Student: The target is a pyridoxamine 5'-phosphate oxidase family protein from Nitriliruptor, with this sequence: MERPPRPGDLVSLDPERCVELLGAAPWVRIGFVADGAPSILPINVLLYDDAIFFRTAPGSKLGTAAASGTVAIEADGGDEDTRVGWSVLARGEASIVTDPDVKEALFALPFEPWALPDENFFWVRIDVASISGRQIVRE

The starting binder is this nanobody: QLQLVESGGGLVQAGGSMRLSCAASGSSGFIYSGWHRQAPGKQRELVAAITFGFTDYDDSVKGRFTISRDNTKNTVYLQMNSLKVEDTAVYYCARGGFVRGKLEYYWGQGTQVTVSS

Co-folded model of the target and the binder:
């Protein structure tokens, strides 16, 4: 027996809303495995061409994990006054962008990361296998 | 300026097949690609969509229609099989992408599909 949502209930977000929230977030968190252990770091992303893209430095733990592997992307937000909170989780496979045309297209986009990496970075593509989200119902 | 060019419509007999195409020029990297239709006297309705790589279909077309895309040609397709007279409508391509953190949608001019009995 299913009842209408009540204040304080968690409700599922549809995929389009998840994509909107994820794409509008000023930063997200990436989950990955490094040296056999889970790691989480803040990054800036672009949602482009049905995928998630980010930049990282060669030789970093994130850069090594992003060469090939499963990663997670999480974003969340809320309003302290209304106490409405939400979260979005995407999972997918990371790979290095090697196509020069794709690199050129990405560099042409207005992408202003809060942390400026040095000139020695590469792009990573995340092909998303799943996306889901939840929101707290208030008032 | 982004342009969406639909093609592939026309007249087909019931039970037949047809493939619609929607090519985009002037922009790429879409997060949303979809087909909508409007039959005479009815409101525009979703037929099929790809949102962030995930497909969704209206119940009336499941198993008969397939949406797909070709990233290298910046084109989205609608393969329509086992067509019925009820599928007669103007079919509109829609594409969406992020502009300054906001998902913006763009529409084609529409292409007529007529299914005769």
């Amino acid at each position: 027996m299913e009842r209408p949502p009540r204040p304080g209930d968690l409700v599922s977000l549809d995929p389009e809303r998840c994509v909107e929230l994820l794409g509008a977030a000023p930063w997200v968190r990436i989950g990955f495995v490094a040296d056999g252990a889970p790691s989480i770091l803040p990054i800036n992303v672009l949602l482009y061409d049905d995928a998630i893209f980010f930049r990282t430095a060669p030789g970093s733990k994130l850069g090594t994990a992003a060469a090939s592997g499963t990663v997670a992307i999480e974003a969340d937000g809320g309003d302290e006054d209304t106490r409405v909170g939400w979260s979005v989780l995407a999972r997918g496979e990371a790979s290095i962008v090697t196509d020069p045309d794709v690199k050129e297209a990405l560099f042409a986009l207005p992408f202003e990361p809060w942390a400026l990496p040095d000139e020695n970075f590469f792009w990573v593509r995340i092909d998303v296998a799943s996306i889901s989200g939840r929101q707290i119902v208030r008032e | 300026q982004l342009q969406l060019v639909e093609s592939g419509g026309g007249l087909v007999q019931a039970g037949g097949s047809m493939r619609l195409s929607c090519a985009a020029s002037g922009s790429s990297g879409f997060i949303y690609s979809g087909w909508h239709r409007q039959a005479p006297g009815k409101q525009r309705e979703l037929v099929a969509a790809i949102t962030f790589g995930f497909t969704d279909y209206d119940d009336s077309v499941k198993g008969r229609f397939t949406i797909s895309r070709d990233n290298t040609k910046n084109t989205v397709y609608l393969q329509m099989n086992s067509l019925k007279v009820e599928d007669t409508a103007v079919y509109y391509c829609a594409r969406g992408g992020f502009v300054r953190g906001k998902l913006e949608y763009y529409w084609g001019q529409g292409t007529q599909v007529t299914v005769s009995s």

Tutor: The structures and binding effects here are model predictions, so experiments might show something different.

Student: Numbering sequentially along each chain, the first trial is p.Gly29Ser in the binder's CDR1. Gly29 forms a backbone-to-backbone hydrogen bond with target Asp49. What happens?

Tutor: Predicted affinity falls sharply, and the starting design remains the parent. The variant has no reliable modelled pose, but the loop may need glycine's flexibility or small size to bring the backbones together.

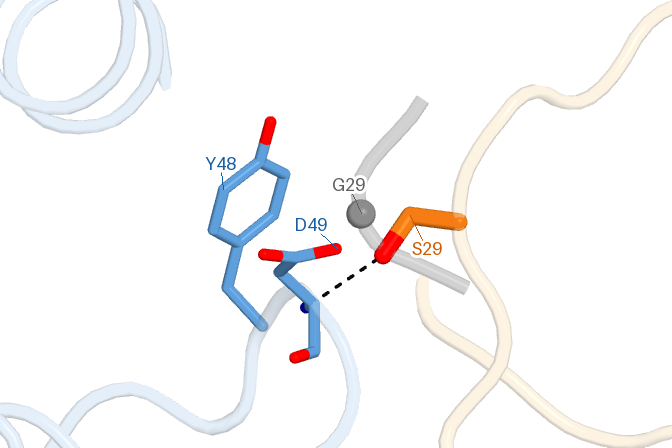
The p.Gly29Ser site, with the old residue in gray, the new in orange, and target Tyr48 and Asp49 in blue. These views use one predicted model apiece and draw its polar contacts as dashes; the description keeps to bonds found in a majority of the models.

Student: In CDR2, Phe54 lies against the target strand formed by Val128, Ala129, Ser130 and Ile131. What about p.Phe54Val?

Tutor: That is computed to be unfavorable. The new contacts are uncertain, though valine may be too short to cover this stretch of strand.

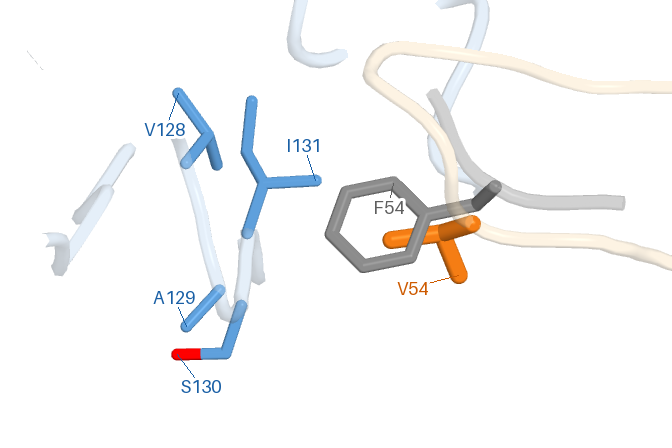
The p.Phe54Val mutation beside target residues Val128 to Ile131.

Student: Also in CDR2, Phe52 touches target Val19, Leu47, Asp50, Ala51, Ile52, Val128 and Ile131, and its backbone hydrogen-bonds to Asp50. How does p.Phe52Tyr fare?

Tutor: Predicted binding is greatly reduced, and no dependable pose emerges. Tyrosine adds only a hydroxyl, but this largely nonpolar pocket probably lacks the room or a hydrogen-bond partner for it.

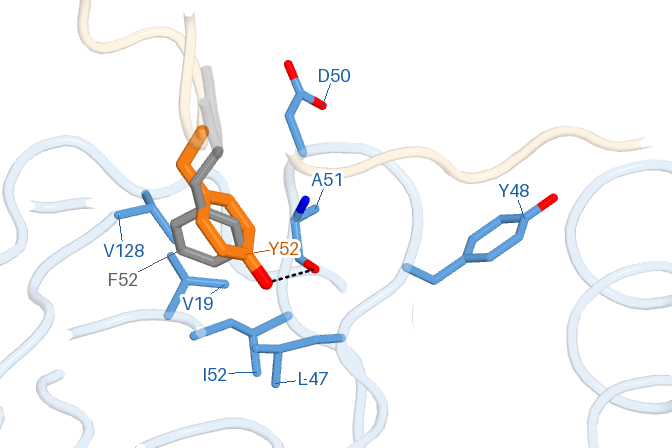
The p.Phe52Tyr mutation among target Val19, Leu47, Asp50, Ile52 and Val128.

Student: Ile31 in CDR1 rests against target Val19, Leu47, Tyr48 and Asp50. What does p.Ile31Lys do?

Tutor: It is predicted to impair binding severely, leaving the binder's placement unclear. Although Asp50 is nearby, the cost of burying a charge against Val19 and Leu47 probably outweighs any attraction.

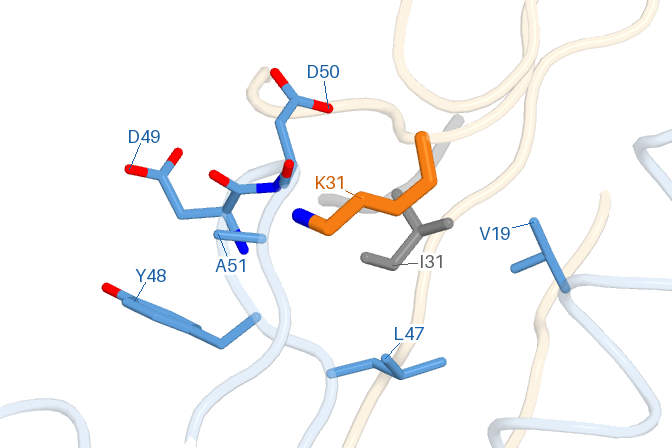
The p.Ile31Lys mutation near target Val19, Leu47, Tyr48 and Asp50.

Student: And p.Ile31Tyr, replacing the same isoleucine on that patch?

Tutor: Predicted affinity falls steeply here too. There is no trustworthy structure to inspect, but the ring may be too bulky, pushing the neighboring CDR1 backbone away from the target.

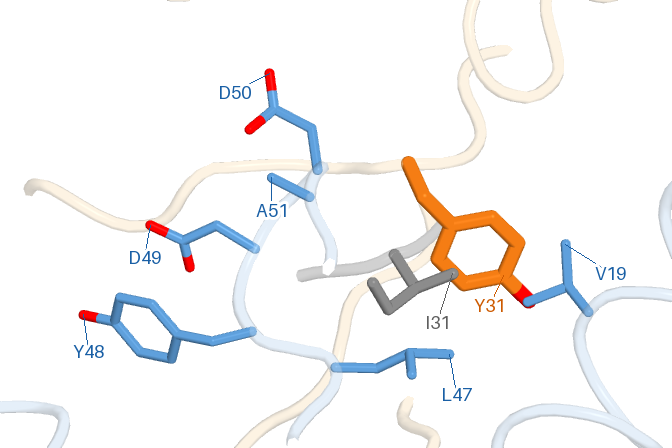
The p.Ile31Tyr mutation with target Val19 and Leu47 to Ala51.

Student: Back in the pocket around target Val19, Leu47 and Ile52, what comes of p.Phe52Ser?

Tutor: It is computed to be highly unfavorable. Its contacts cannot be assigned with confidence, but a small, polar serine would presumably leave much of that hydrophobic pocket empty.

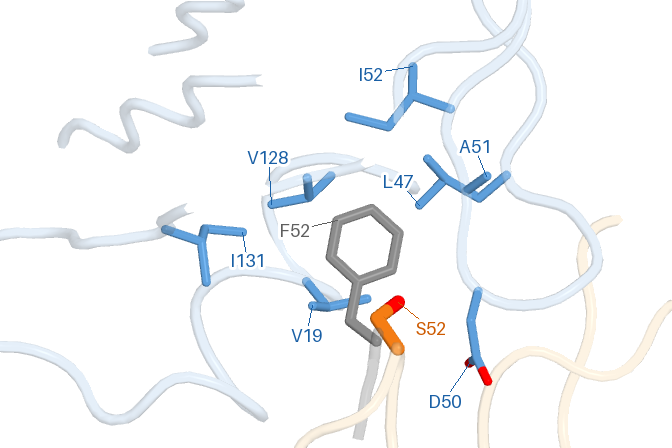
The p.Phe52Ser mutation among target Val19, Leu47, Ile52, Val128 and Ile131.

Student: What if p.Phe54Asp replaces the ring lying along target Val128 to Ile131?

Tutor: Predicted binding is much reduced, with no well-defined pose. Aspartate offers little nonpolar surface, and its charge is probably costly to remove from water.

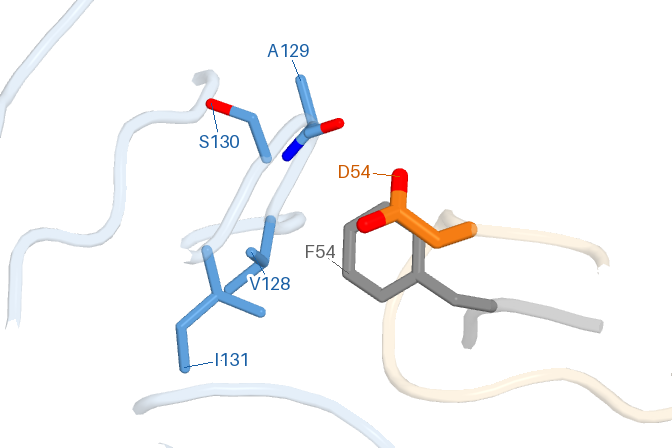
The p.Phe54Asp mutation beside target residues Val128 to Ile131.

Student: In CDR3, Phe98 contacts Val19, Glu20 and Gly23 on a target helix, as well as Leu47. How about p.Phe98Val?

Tutor: Predicted binding is essentially unchanged, and the parent keeps Phe98. Valine touches only Leu47, which suggests that the ring's helix contacts contribute little.

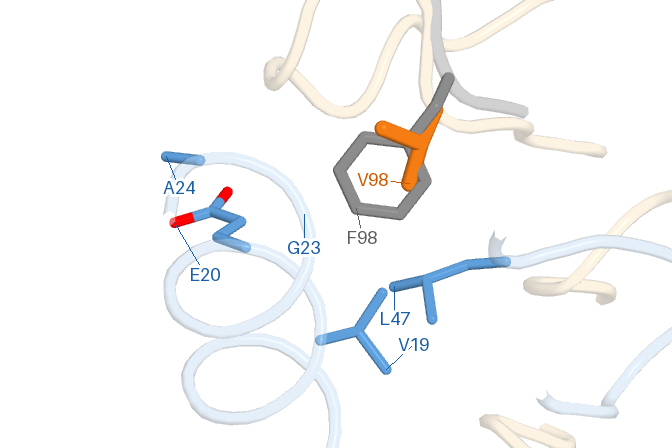
The p.Phe98Val mutation with target Val19, Glu20, Gly23, Ala24 and Leu47.

Student: Gly53 in CDR2 hydrogen-bonds through its backbone to target Asp50. What is the effect of p.Gly53Phe?

Tutor: It is predicted to diminish binding, so the starting design is still the parent. The resulting geometry is uncertain, but a large side chain could distort the turn that presents this backbone to Asp50.

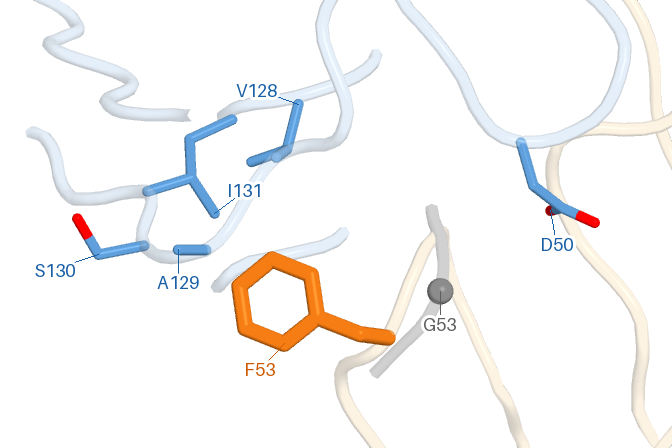
The p.Gly53Phe mutation near target Asp50 and Val128 to Ile131.

Student: Returning to binder Ile31, against target Val19, Leu47, Tyr48 and Asp50, what does p.Ile31Val give?

Tutor: Predicted affinity rises, and this variant becomes the parent. Valine keeps the contacts with Val19, Leu47 and Tyr48 but gives up Asp50. Elsewhere, binder Thr51 gains contact with target Pro15, while binder Ser28 loses its hydrogen bond to Tyr48. Taken with lysine and tyrosine, this suggests a tight nonpolar site where a smaller side chain settles more comfortably.

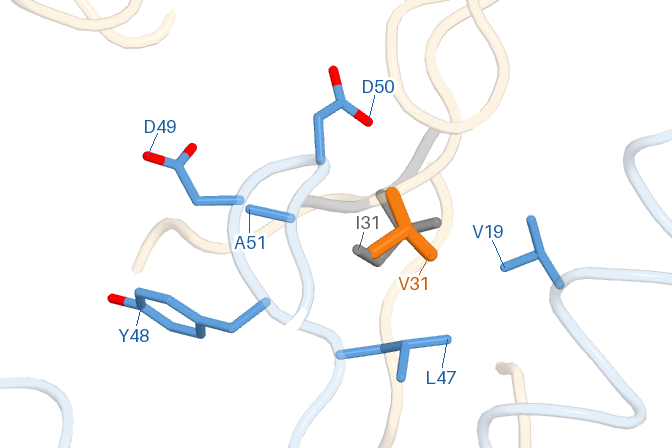
The p.Ile31Val mutation near target Val19, Leu47, Tyr48 and Asp50.

Student: In this parent, Phe54 still spans target Val128 to Ile131. How does p.Phe54Trp compare?

Tutor: It is computed to be unfavorable. Tryptophan touches only Ser130 and Ile131. Binder Thr51 trades target Glu16 for Val19, and framework Arg69 loses a salt bridge to target Asp49 while gaining packing against Asp50. The larger ring seems to fit the strand poorly and shift the binder.

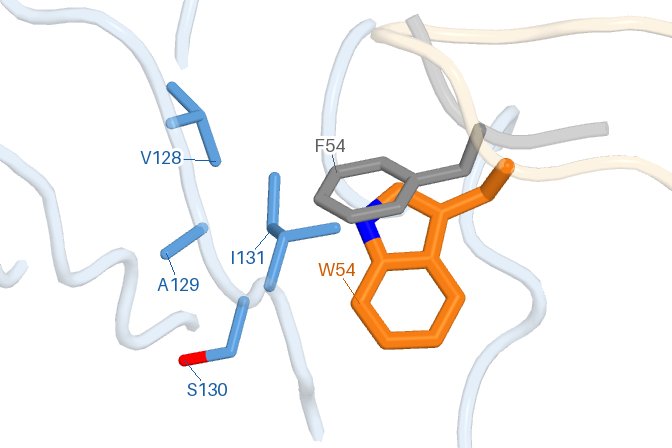
The p.Phe54Trp mutation beside target residues Val128 to Ile131.

Student: Binder Phe52 still occupies its pocket, reaching from target Val19 and Leu47 to Val128 and Ile131. What happens with p.Phe52Leu?

Tutor: This mutation is predicted to improve binding, and it joins Val31 in the parent. Leucine no longer reaches Ile131 but retains the other contacts, including the backbone hydrogen bond to Asp50. It probably fills the pocket with less crowding than an aromatic ring, while supplying the nonpolar bulk that serine lacks.

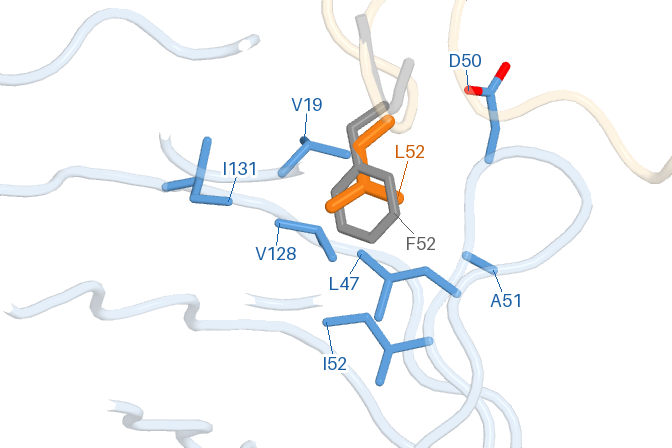
The p.Phe52Leu mutation among target Val19, Leu47, Asp50, Ile52, Val128 and Ile131.

Student: Leu103 in CDR3 leans against target Glu20. What about p.Leu103Gln?

Tutor: Predicted affinity falls a long way, so leucine stays. Glutamine still touches Glu20, but binder Phe98 loses its contact with that residue, and binder Thr51 loses target Glu16. Leucine may help hold CDR3 against the helix, though these modest changes do not fully explain so large an effect.

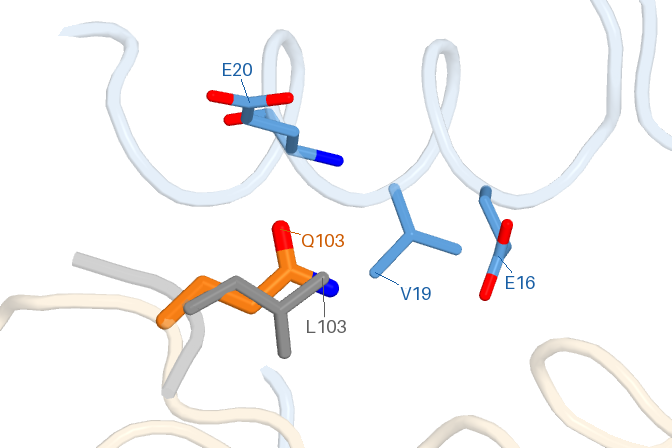
The p.Leu103Gln mutation with target Glu16, Val19 and Glu20.

Student: With Phe54 lying along target Val128 to Ile131, how does p.Phe54Ile fare?

Tutor: It is predicted to boost binding and is carried forward with Val31 and Leu52. Isoleucine touches the same residues, so the contacts alone do not explain the gain. Its shape may follow the strand more closely than a ring does while reaching farther than valine, although the valine trial has a different parent.

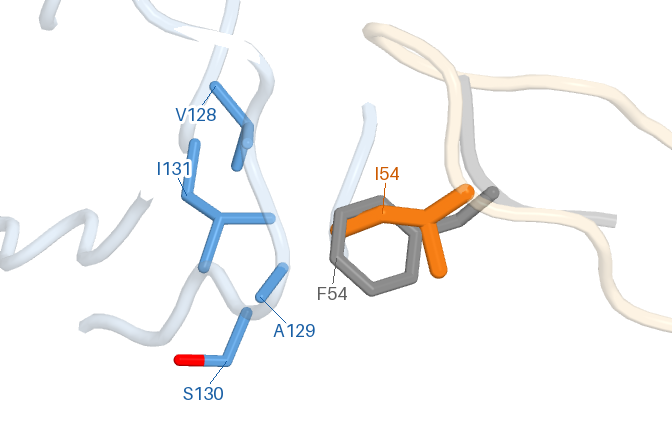
The p.Phe54Ile mutation beside target residues Val128 to Ile131.

Student: Now that Ile54 covers that strand, what does p.Ile54Glu do?

Tutor: Predicted binding is reduced. Glutamate hydrogen-bonds to the backbone of target Ser130 but gives up the packing along the strand. Binder Asn71 gains a hydrogen bond to target Asp49, while binder Tyr32 loses one to target Glu16. The new polar contacts apparently cannot make up for what is lost.

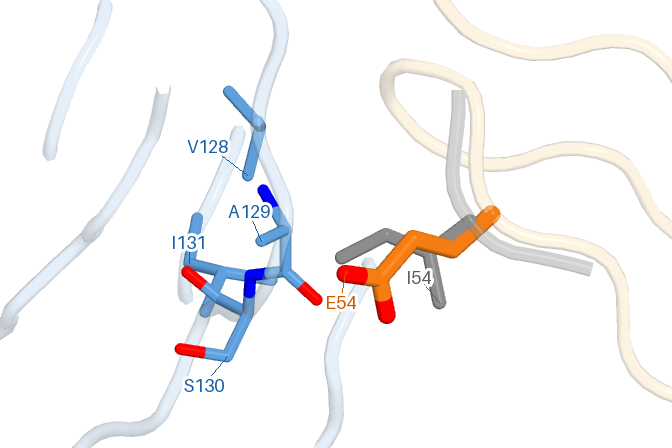
The p.Ile54Glu mutation beside target residues Val128 to Ile131.

Student: And p.Ile54Trp, again replacing the isoleucine against target Val128 to Ile131?

Tutor: That is predicted to impair binding greatly, and the parent keeps Ile54. Tryptophan touches target Pro15 and, on the strand, only Ser130. Binder Arg69 gains packing against target Asp50, but binder Phe30 loses its backbone hydrogen bond with target Asp49. Also gone are the bond from binder Tyr32 to target Glu16 and the contact between binder Leu52 and target Leu47. As before, the oversized ring probably displaces the surrounding interface.

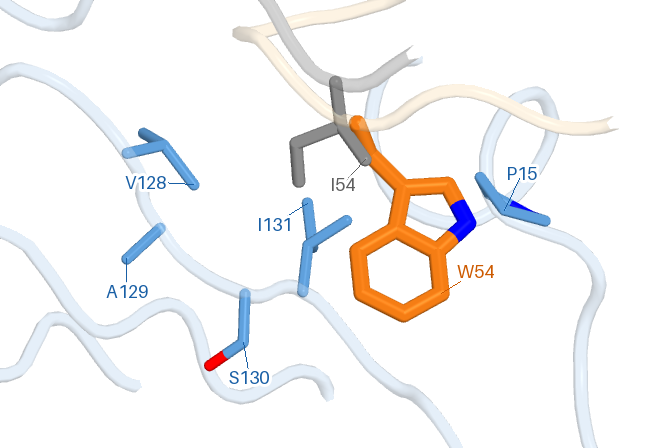
The p.Ile54Trp mutation with target Pro15 and Val128 to Ile131.

Student: Which design ranks best overall?

Tutor: The one combining p.Ile31Val, p.Phe52Leu and p.Phe54Ile. Its predicted binding is greatly improved over the start, and its interface is modelled with confidence. Its sequence is: QLQLVESGGGLVQAGGSMRLSCAASGSSGFVYSGWHRQAPGKQRELVAAITLGITDYDDSVKGRFTISRDNTKNTVYLQMNSLKVEDTAVYYCARGGFVRGKLEYYWGQGTQVTVSS

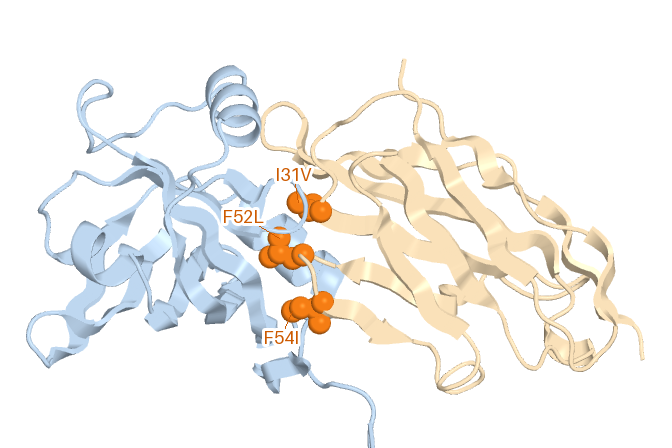
The whole final complex, with the target in pale blue, the binder in pale orange, and the side chains from p.Ile31Val, p.Phe52Leu and p.Phe54Ile as orange spheres.

Student: So what does this target want from a binder?

Tutor: The predictions favor aliphatic side chains sized to each site. On the binder, that means a compact valine at 31 against target Val19, Leu47 and Tyr48, a leucine at 52 in the adjoining pocket, and an isoleucine at 54 along target Val128 to Ile131.

Around that core, target Asp49 and Asp50 are held by backbone hydrogen bonds from binder Gly29, Phe30 and Gly53 and by salt bridges from binder Arg69. On the target helix, Glu16 hydrogen-bonds to binder Tyr32, and Glu20 meets binder Leu103, which is strongly preferred over glutamine. Binder position 98 is more forgiving and accepts valine.

The predictions favor keeping the glycines at 29 and 53, and avoiding charged, polar or oversized side chains at 31, 52 and 54. They also warn against trimming too far, as with serine at 52 or valine at 54.